Interviewer: The target is an SCP2 domain-containing protein from Acidimicrobiales.

Target sequence: MAQFLSEDWIEQAKAIREEYRGKAGDPPHAMKMNLNVKECPDGVGDGGVVEAHIDSTGEEMEMELGHLDSPELTVTLPYDVARSILVEGNPQAGMQAFMSGKIVVTGDMTKLMAMQNGAVDPVQLEIAGKIKDITDA

Starting minibinder: SEEEREAVLNLLRALKREYKRMKAEIRRKAREEGWPEEEEQRLLAKARMGYIVLKALIKIVIWALAN

Modelled complex:
Amino acid sequence: MAQFLSEDWIEQAKAIREEYRGKAGDPPHAMKMNLNVKECPDGVGDGGVVEAHIDSTGEEMEMELGHLDSPELTVTLPYDVARSILVEGNPQAGMQAFMSGKIVVTGDMTKLMAMQNGAVDPVQLEIAGKIKDITDA
Amino acid sequence: SEEEREAVLNLLRALKREYKRMKAEIRRKAREEGWPEEEEQRLLAKARMGYIVLKALIKIVIWALAN
């Protein structure tokens, strides 16, 4: 069990991803996205921030720490909001956060709109469940 | 497991339900408080964008975790 987005959590998530390498389908769309998770608790991130990126333009989708120099879009949100949505399964907190301006999206929205139409692969659901299982409550 | 798969699908269903609930609440307040039509439409558009953004983020994170 590891704290969401801690270094230990990231290592365990990568190990789970490696176990499933090549078993999920192709990414639905090529995109470069930066992520900022702010207001992180002690022991998570640097100065209360986790910087990450997703790059699906190569043979495999990359999700790594750090930012791309030329992202197509950037998403910024508080840690507690990200945790509420992804770990606690509470999308109401996410909608409230967006309406109040806590979730900020900048850049090419058309890439984001395309991604929301994709089907969810059963292998992806299994991996998400294993990642949730390693995450502290 | 099947339980974990259902949890993600339930998350997406719950997001859609919350979006519908927000639209109804915006329309109700607009009527009760006499908002200009422009203000009502702005908030409805914001709610729609929030739904699209959150749905996309959930799917992107699921995909990124799977690869």

Designer: Every structure and outcome here is a model's prediction, not a laboratory measurement.

Interviewer: What does V53R+A64M+L65I do to the starting binder?

Designer: It is predicted to be severely damaging. Binder V53 sits against target F98, V105 and L112; arginine loses V105 and brings a charge into that greasy patch, a likely cost. Binder M64 adds contact with target M61 but loses the backbone hydrogen bond to target R17, while I65 gains target I127 and A128. The effects can't be separated, and the starting design remains the current lead.

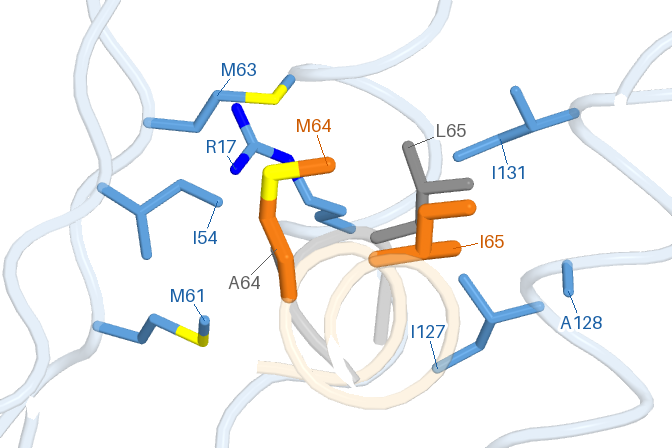
A64M+L65I near target R17, M61, I127 and I131, with old side chains gray, new ones orange and target residues blue. The close-ups each come from a single predicted structure, whose polar contacts are dashed; a bond that most other predictions lack is treated as absent in the text.

Interviewer: And G50F, in the second helix?

Designer: This too is predicted to be severely damaging, and is dropped. The glycine only grazes target M95 and F98, and with phenylalanine the model cannot place the binder reliably. Probably the helix lies too close to the target here to admit a ring.

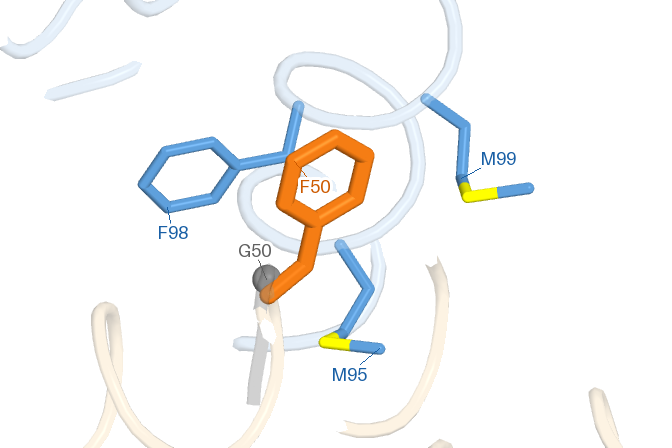
G50F beside target M95, F98 and M99.

Interviewer: What about W63R?

Designer: That is predicted to be advantageous, and becomes the current lead. The tryptophan lies along target residues 25 to 28, M61 and Q124. Arginine retains P28, M61 and Q124 and adds hydrogen bonds to the target backbone at M115, N117, G118 and A119. Its guanidinium group can donate to several carbonyls at once, which plausibly explains the gain.

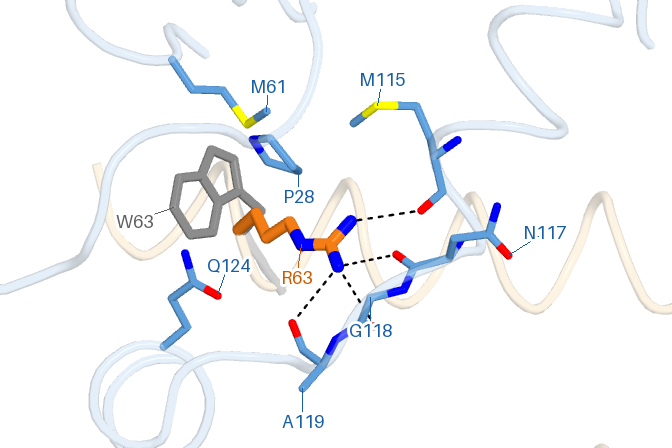
W63R with target P28, M115, N117, G118, A119 and Q124.

Interviewer: How does L43I fare?

Designer: It is predicted to be tolerated, with no real change, so the lead keeps leucine. Either side chain merely brushes target M99, so branching probably matters little here.

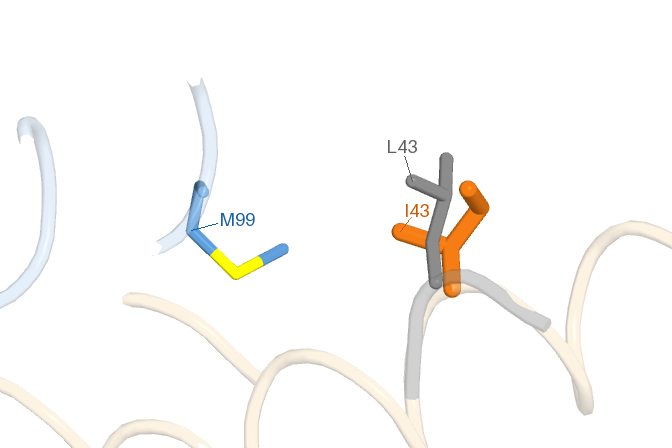
L43I next to target M99.

Interviewer: R17E reverses a charge on the binder's first helix. What happens?

Designer: The prediction is neutral, and it isn't adopted. Neither residue makes lasting contact with the target, so the charge seems to have no partner to attract or repel.

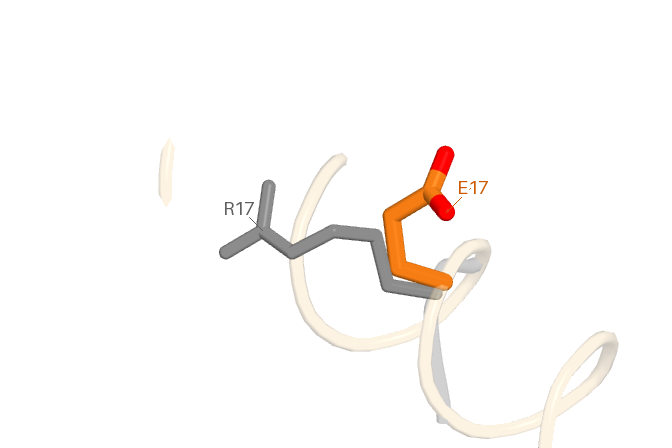
R17E on the binder, with no target residue close enough to draw.

Interviewer: And N67S, at the binder's C-terminus?

Designer: Also predicted to be tolerated, leaving the lead unchanged. The asparagine rests on target M61 and makes a backbone hydrogen bond to target R17, whereas serine only skims them. Binder R63 gains a bond to the backbone of target D26, which may compensate.

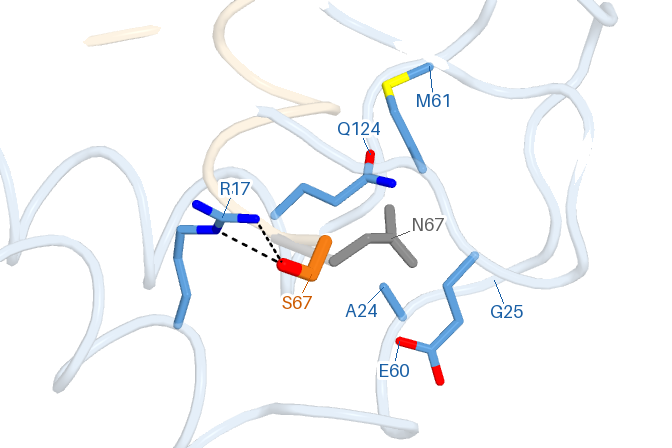
N67S near target R17, E60 and M61.

Interviewer: What comes of R5L+M49F+L54N?

Designer: The mutant is predicted to be damaging, and is set aside. Binder position 5 loses its salt bridge to target E126, while F49 meets target F98 and M109 just as methionine does. Binder N54 hydrogen-bonds to the backbone of target G94, but puts a polar amide where leucine covers G94 and M95. That may be a poor trade, though it isn't tested alone.

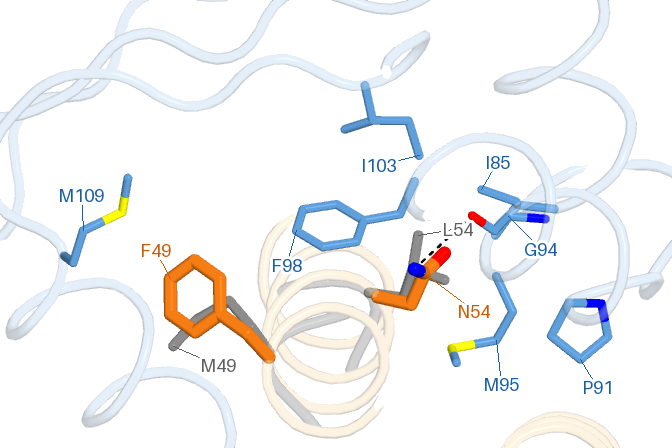
M49F+L54N with target G94, M95, F98 and M109.

Interviewer: How about E4S+R5A+A64S+N67S?

Designer: Together they are predicted to be advantageous, making a new current lead. Binder E4 sits near the like charges of target E126 and D133; serine removes that presumed repulsion and hydrogen-bonds to D133, as binder S1 now does too. A5 gives up the salt bridge to target E126, so that bridge appears dispensable. At the other end, binder S64 makes a backbone hydrogen bond to target R17, and S67 bonds to the backbone of target M61. N67S alone is neutral, but no single mutation can claim the gain.

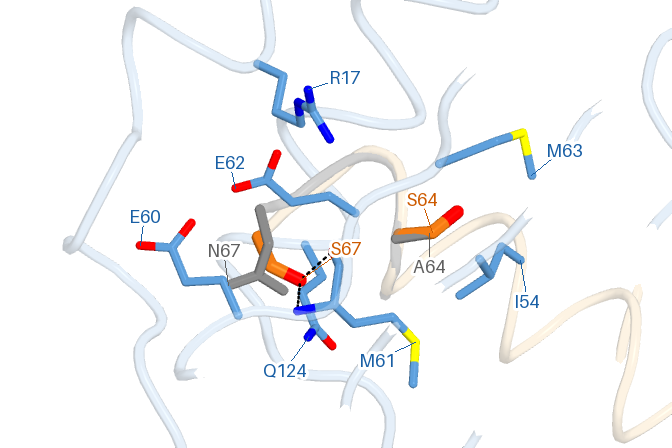
A64S+N67S among target R17, I54, E60 and M61.

Interviewer: What does L9R+L43Y+I60V do?

Designer: It is predicted to be tolerated without benefit, so the lead stands. Binder R9 still lies against target L125, presumably through its aliphatic stem, and Y43 stays at the fringe of target M99. The shorter V60 loses target M33 but holds M31, I54 and M115, preserving the hydrophobic character there.

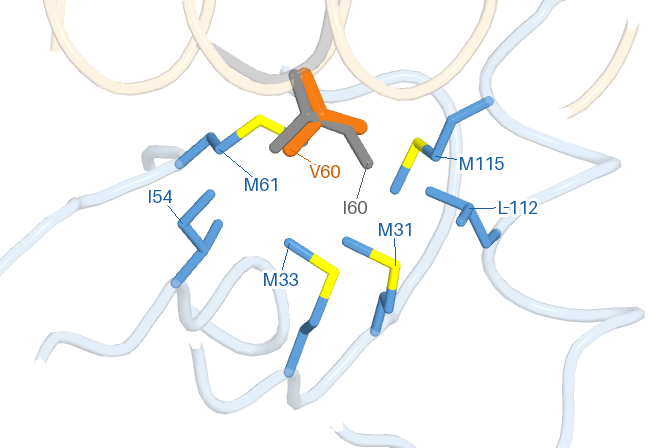
I60V with target M31, M33, I54 and M115.

Interviewer: And A14L?

Designer: The predicted effect is neutral, and alanine stays. Both residues touch target P91, and the extra carbons find no further partner.

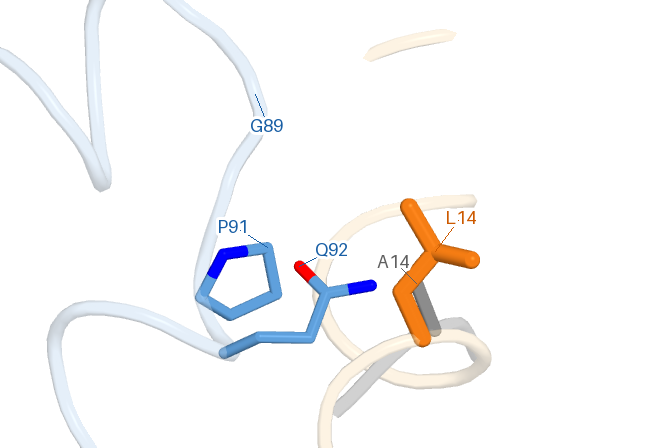
A14L beside target G89, P91 and Q92.

Interviewer: What happens with A7E+A14E+L15I+L54Y?

Designer: That combination is predicted to be damaging, and isn't kept. Binder E7 reaches target K132, and E14 stays on target P91, but I15 loses target M95. Binder Y54 spreads across target I85, P91 and F98 and bonds to the backbone of N90, while binder L11 and I58 both lose I85. The ring may be displacing its neighbours, so its added contacts need not mean a better fit.

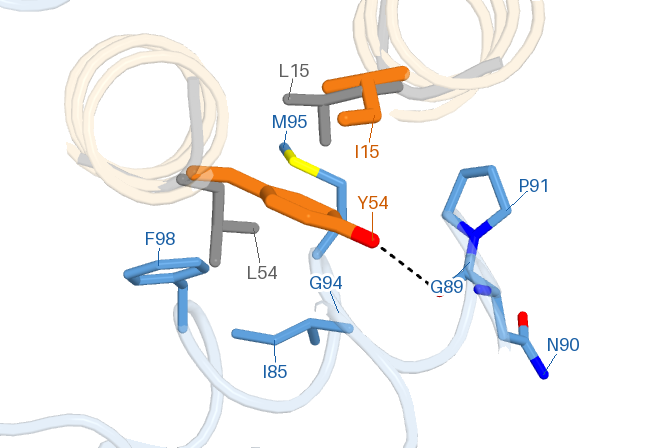
L15I+L54Y with target I85, N90, P91, M95 and F98.

Interviewer: And the same tyrosine in S4W+M49W+L54Y?

Designer: Again predicted to be damaging, so the lead is unchanged. With W4, the hydrogen bonds from binder positions 1 and 4 to target D133 disappear. W49 trades target F98 for M109. Y54 bonds to the target backbone at I85 and N90 but leaves M95. Every mutant replacing binder L54 fares worse, which suggests leucine suits the site, although each carries other mutations.

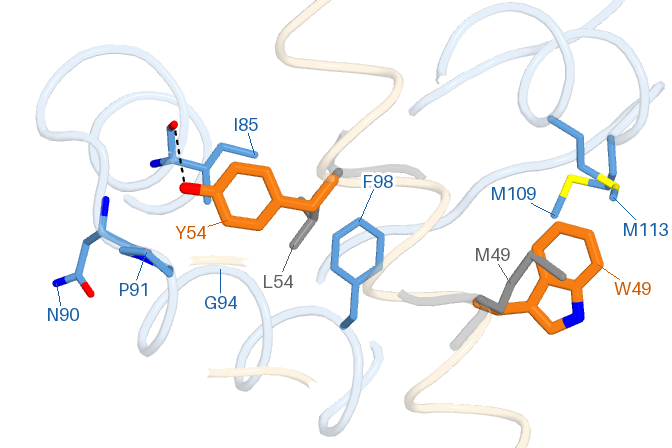
M49W+L54Y with target I85, N90, F98, M109 and M113.

Interviewer: What is the outcome for M22H+K55I+A56L+I58T?

Designer: It is predicted to be damaging, and is discarded. Binder I55 cannot make lysine's hydrogen bond to target Q116, and the smaller, more polar T58 hardly reaches target I85. H22 keeps target M95 and M99, while L56 gains target M31 and M33 but loses Q116. The weakened grip on Q116 and I85 is a plausible cause.

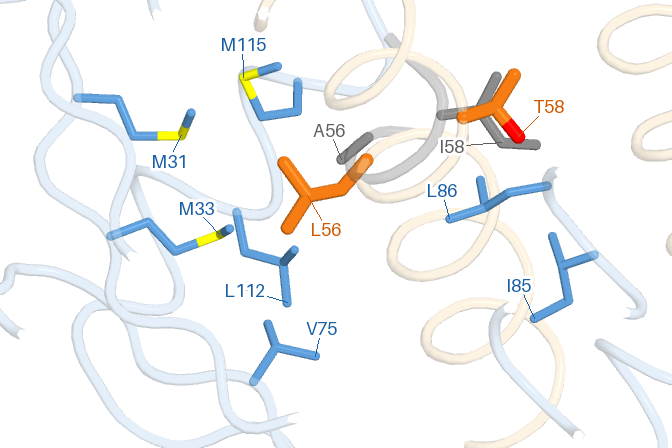
A56L+I58T near target M31, M33, I85, L112 and M115.

Interviewer: What about A14M?

Designer: Methionine is predicted to be tolerated, but offers no reason to replace alanine. Like leucine, it contacts only target P91, suggesting an edge position with room to spare.

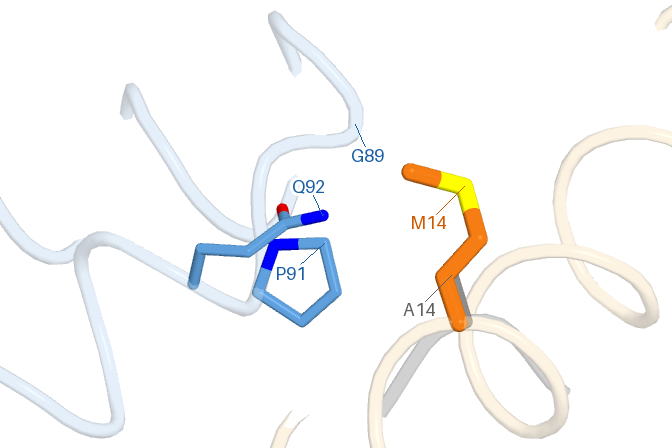
A14M beside target G89, P91 and Q92.

Interviewer: How does L15F+Y51R+I58Q turn out?

Designer: The mutant is predicted to be severely damaging, and goes no further. Binder F15 loses target M95, as isoleucine does, and R51 sets a charge near that methionine while scarcely touching it. Q58 exchanges hydrophobic packing on target I85 for a bond to its backbone, and binder L11 loses I85 too. I infer that this patch prefers well-fitted nonpolar side chains, though the blame can't be divided.

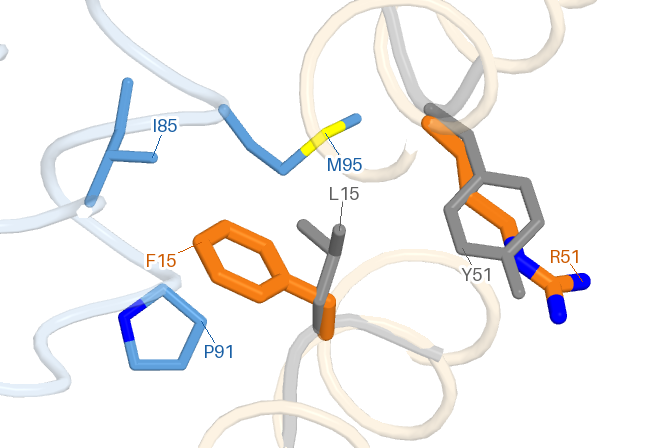
L15F+Y51R with target I85, P91 and M95.

Interviewer: And S4N+M22L+V61A?

Designer: This is predicted to be advantageous, and takes over as the current lead. Binder N4 preserves the hydrogen bond to target D133. L22 keeps target M99 while releasing M95, and A61 still touches target L86. Binder L65 now reaches target W9, and A5 settles against target L125. Perhaps the smaller residue at 61 lets the helix sit closer, but the contacts don't establish which mutation helps.

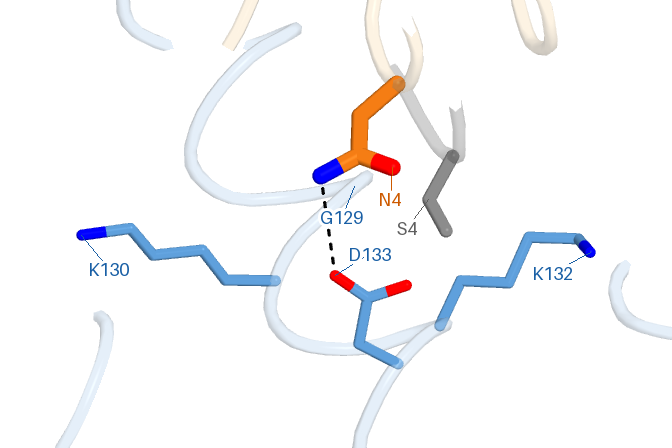
S4N with target G129, K130, K132 and D133.

Interviewer: What does E18Q+L22Y+A66S do?

Designer: It is predicted to be damaging, so the lead holds. Binder Q18 keeps target Q92 and M95, S66 keeps target Q124 and I127, and Y22 adds target M95 to M99. Binder M49 loses target M109, but such modest shifts don't clearly explain the result.

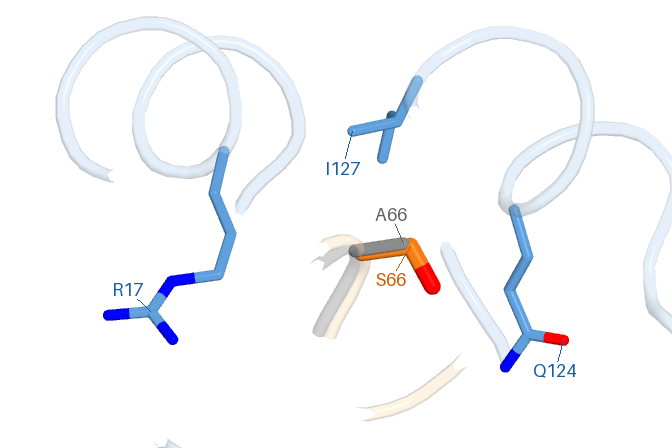
A66S near target R17, Q124 and I127.

Interviewer: And A47W?

Designer: Tryptophan is predicted to be damaging here, and is not carried forward. Alanine fits against target M99. The indole also reaches target M95, but binder E18 loses M95 and L22 loses M99. It probably crowds out side chains that already cover these methionines.

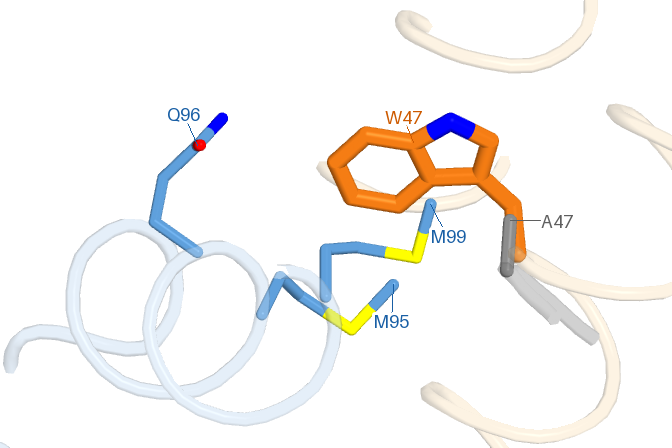
A47W against target M95, Q96 and M99.

Interviewer: Which design is best overall?

Designer: The current lead, carrying E4N+R5A+M22L+V61A+W63R+A64S+N67S. It is predicted to be far better than the start, and the model is confident of its interface.

Its sequence is: SEENAEAVLNLLRALKREYKRLKAEIRRKAREEGWPEEEEQRLLAKARMGYIVLKALIKIAIRSLAS

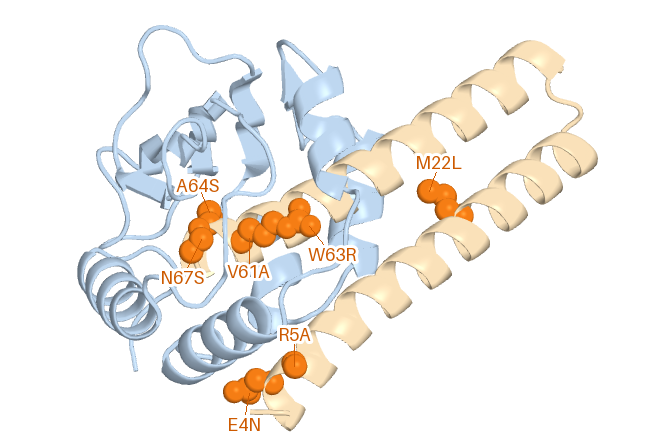
The whole final complex, with the target pale blue, the binder pale orange and side chains that differ from the start as orange spheres.

Interviewer: So what does this target want from a binder?

Designer: The predictions favor a second helix with a closely fitted hydrophobic face: binder M49 and V53 on target F98, L54 on G94 and M95, I58 on I85, and isoleucine or valine at 60 on M31 and M115. From the first helix, binder L15 covers target P91 and M95, and L22 covers M99.

Around that core, they favor hydrogen-bonding side chains. The clearest case is binder R63, which engages the target backbone from M115 to A119. Binder K55 and K59 hold target Q116, and a small, neutral, polar residue at binder position 4 suits target D133. Small residues at binder positions 61 and 64 also appear in improved mutants, though never as lone mutations. Binder positions 14, 17 and 43 accept substitutions with little predicted effect.

The predictions argue most directly against large rings at binder positions 47 and 50. Less certainly, since the evidence comes from combined mutations, they disfavor an acid at 4, charged or polar replacements at 53, 54 and 58, and tyrosine at 54, even when these add hydrogen bonds.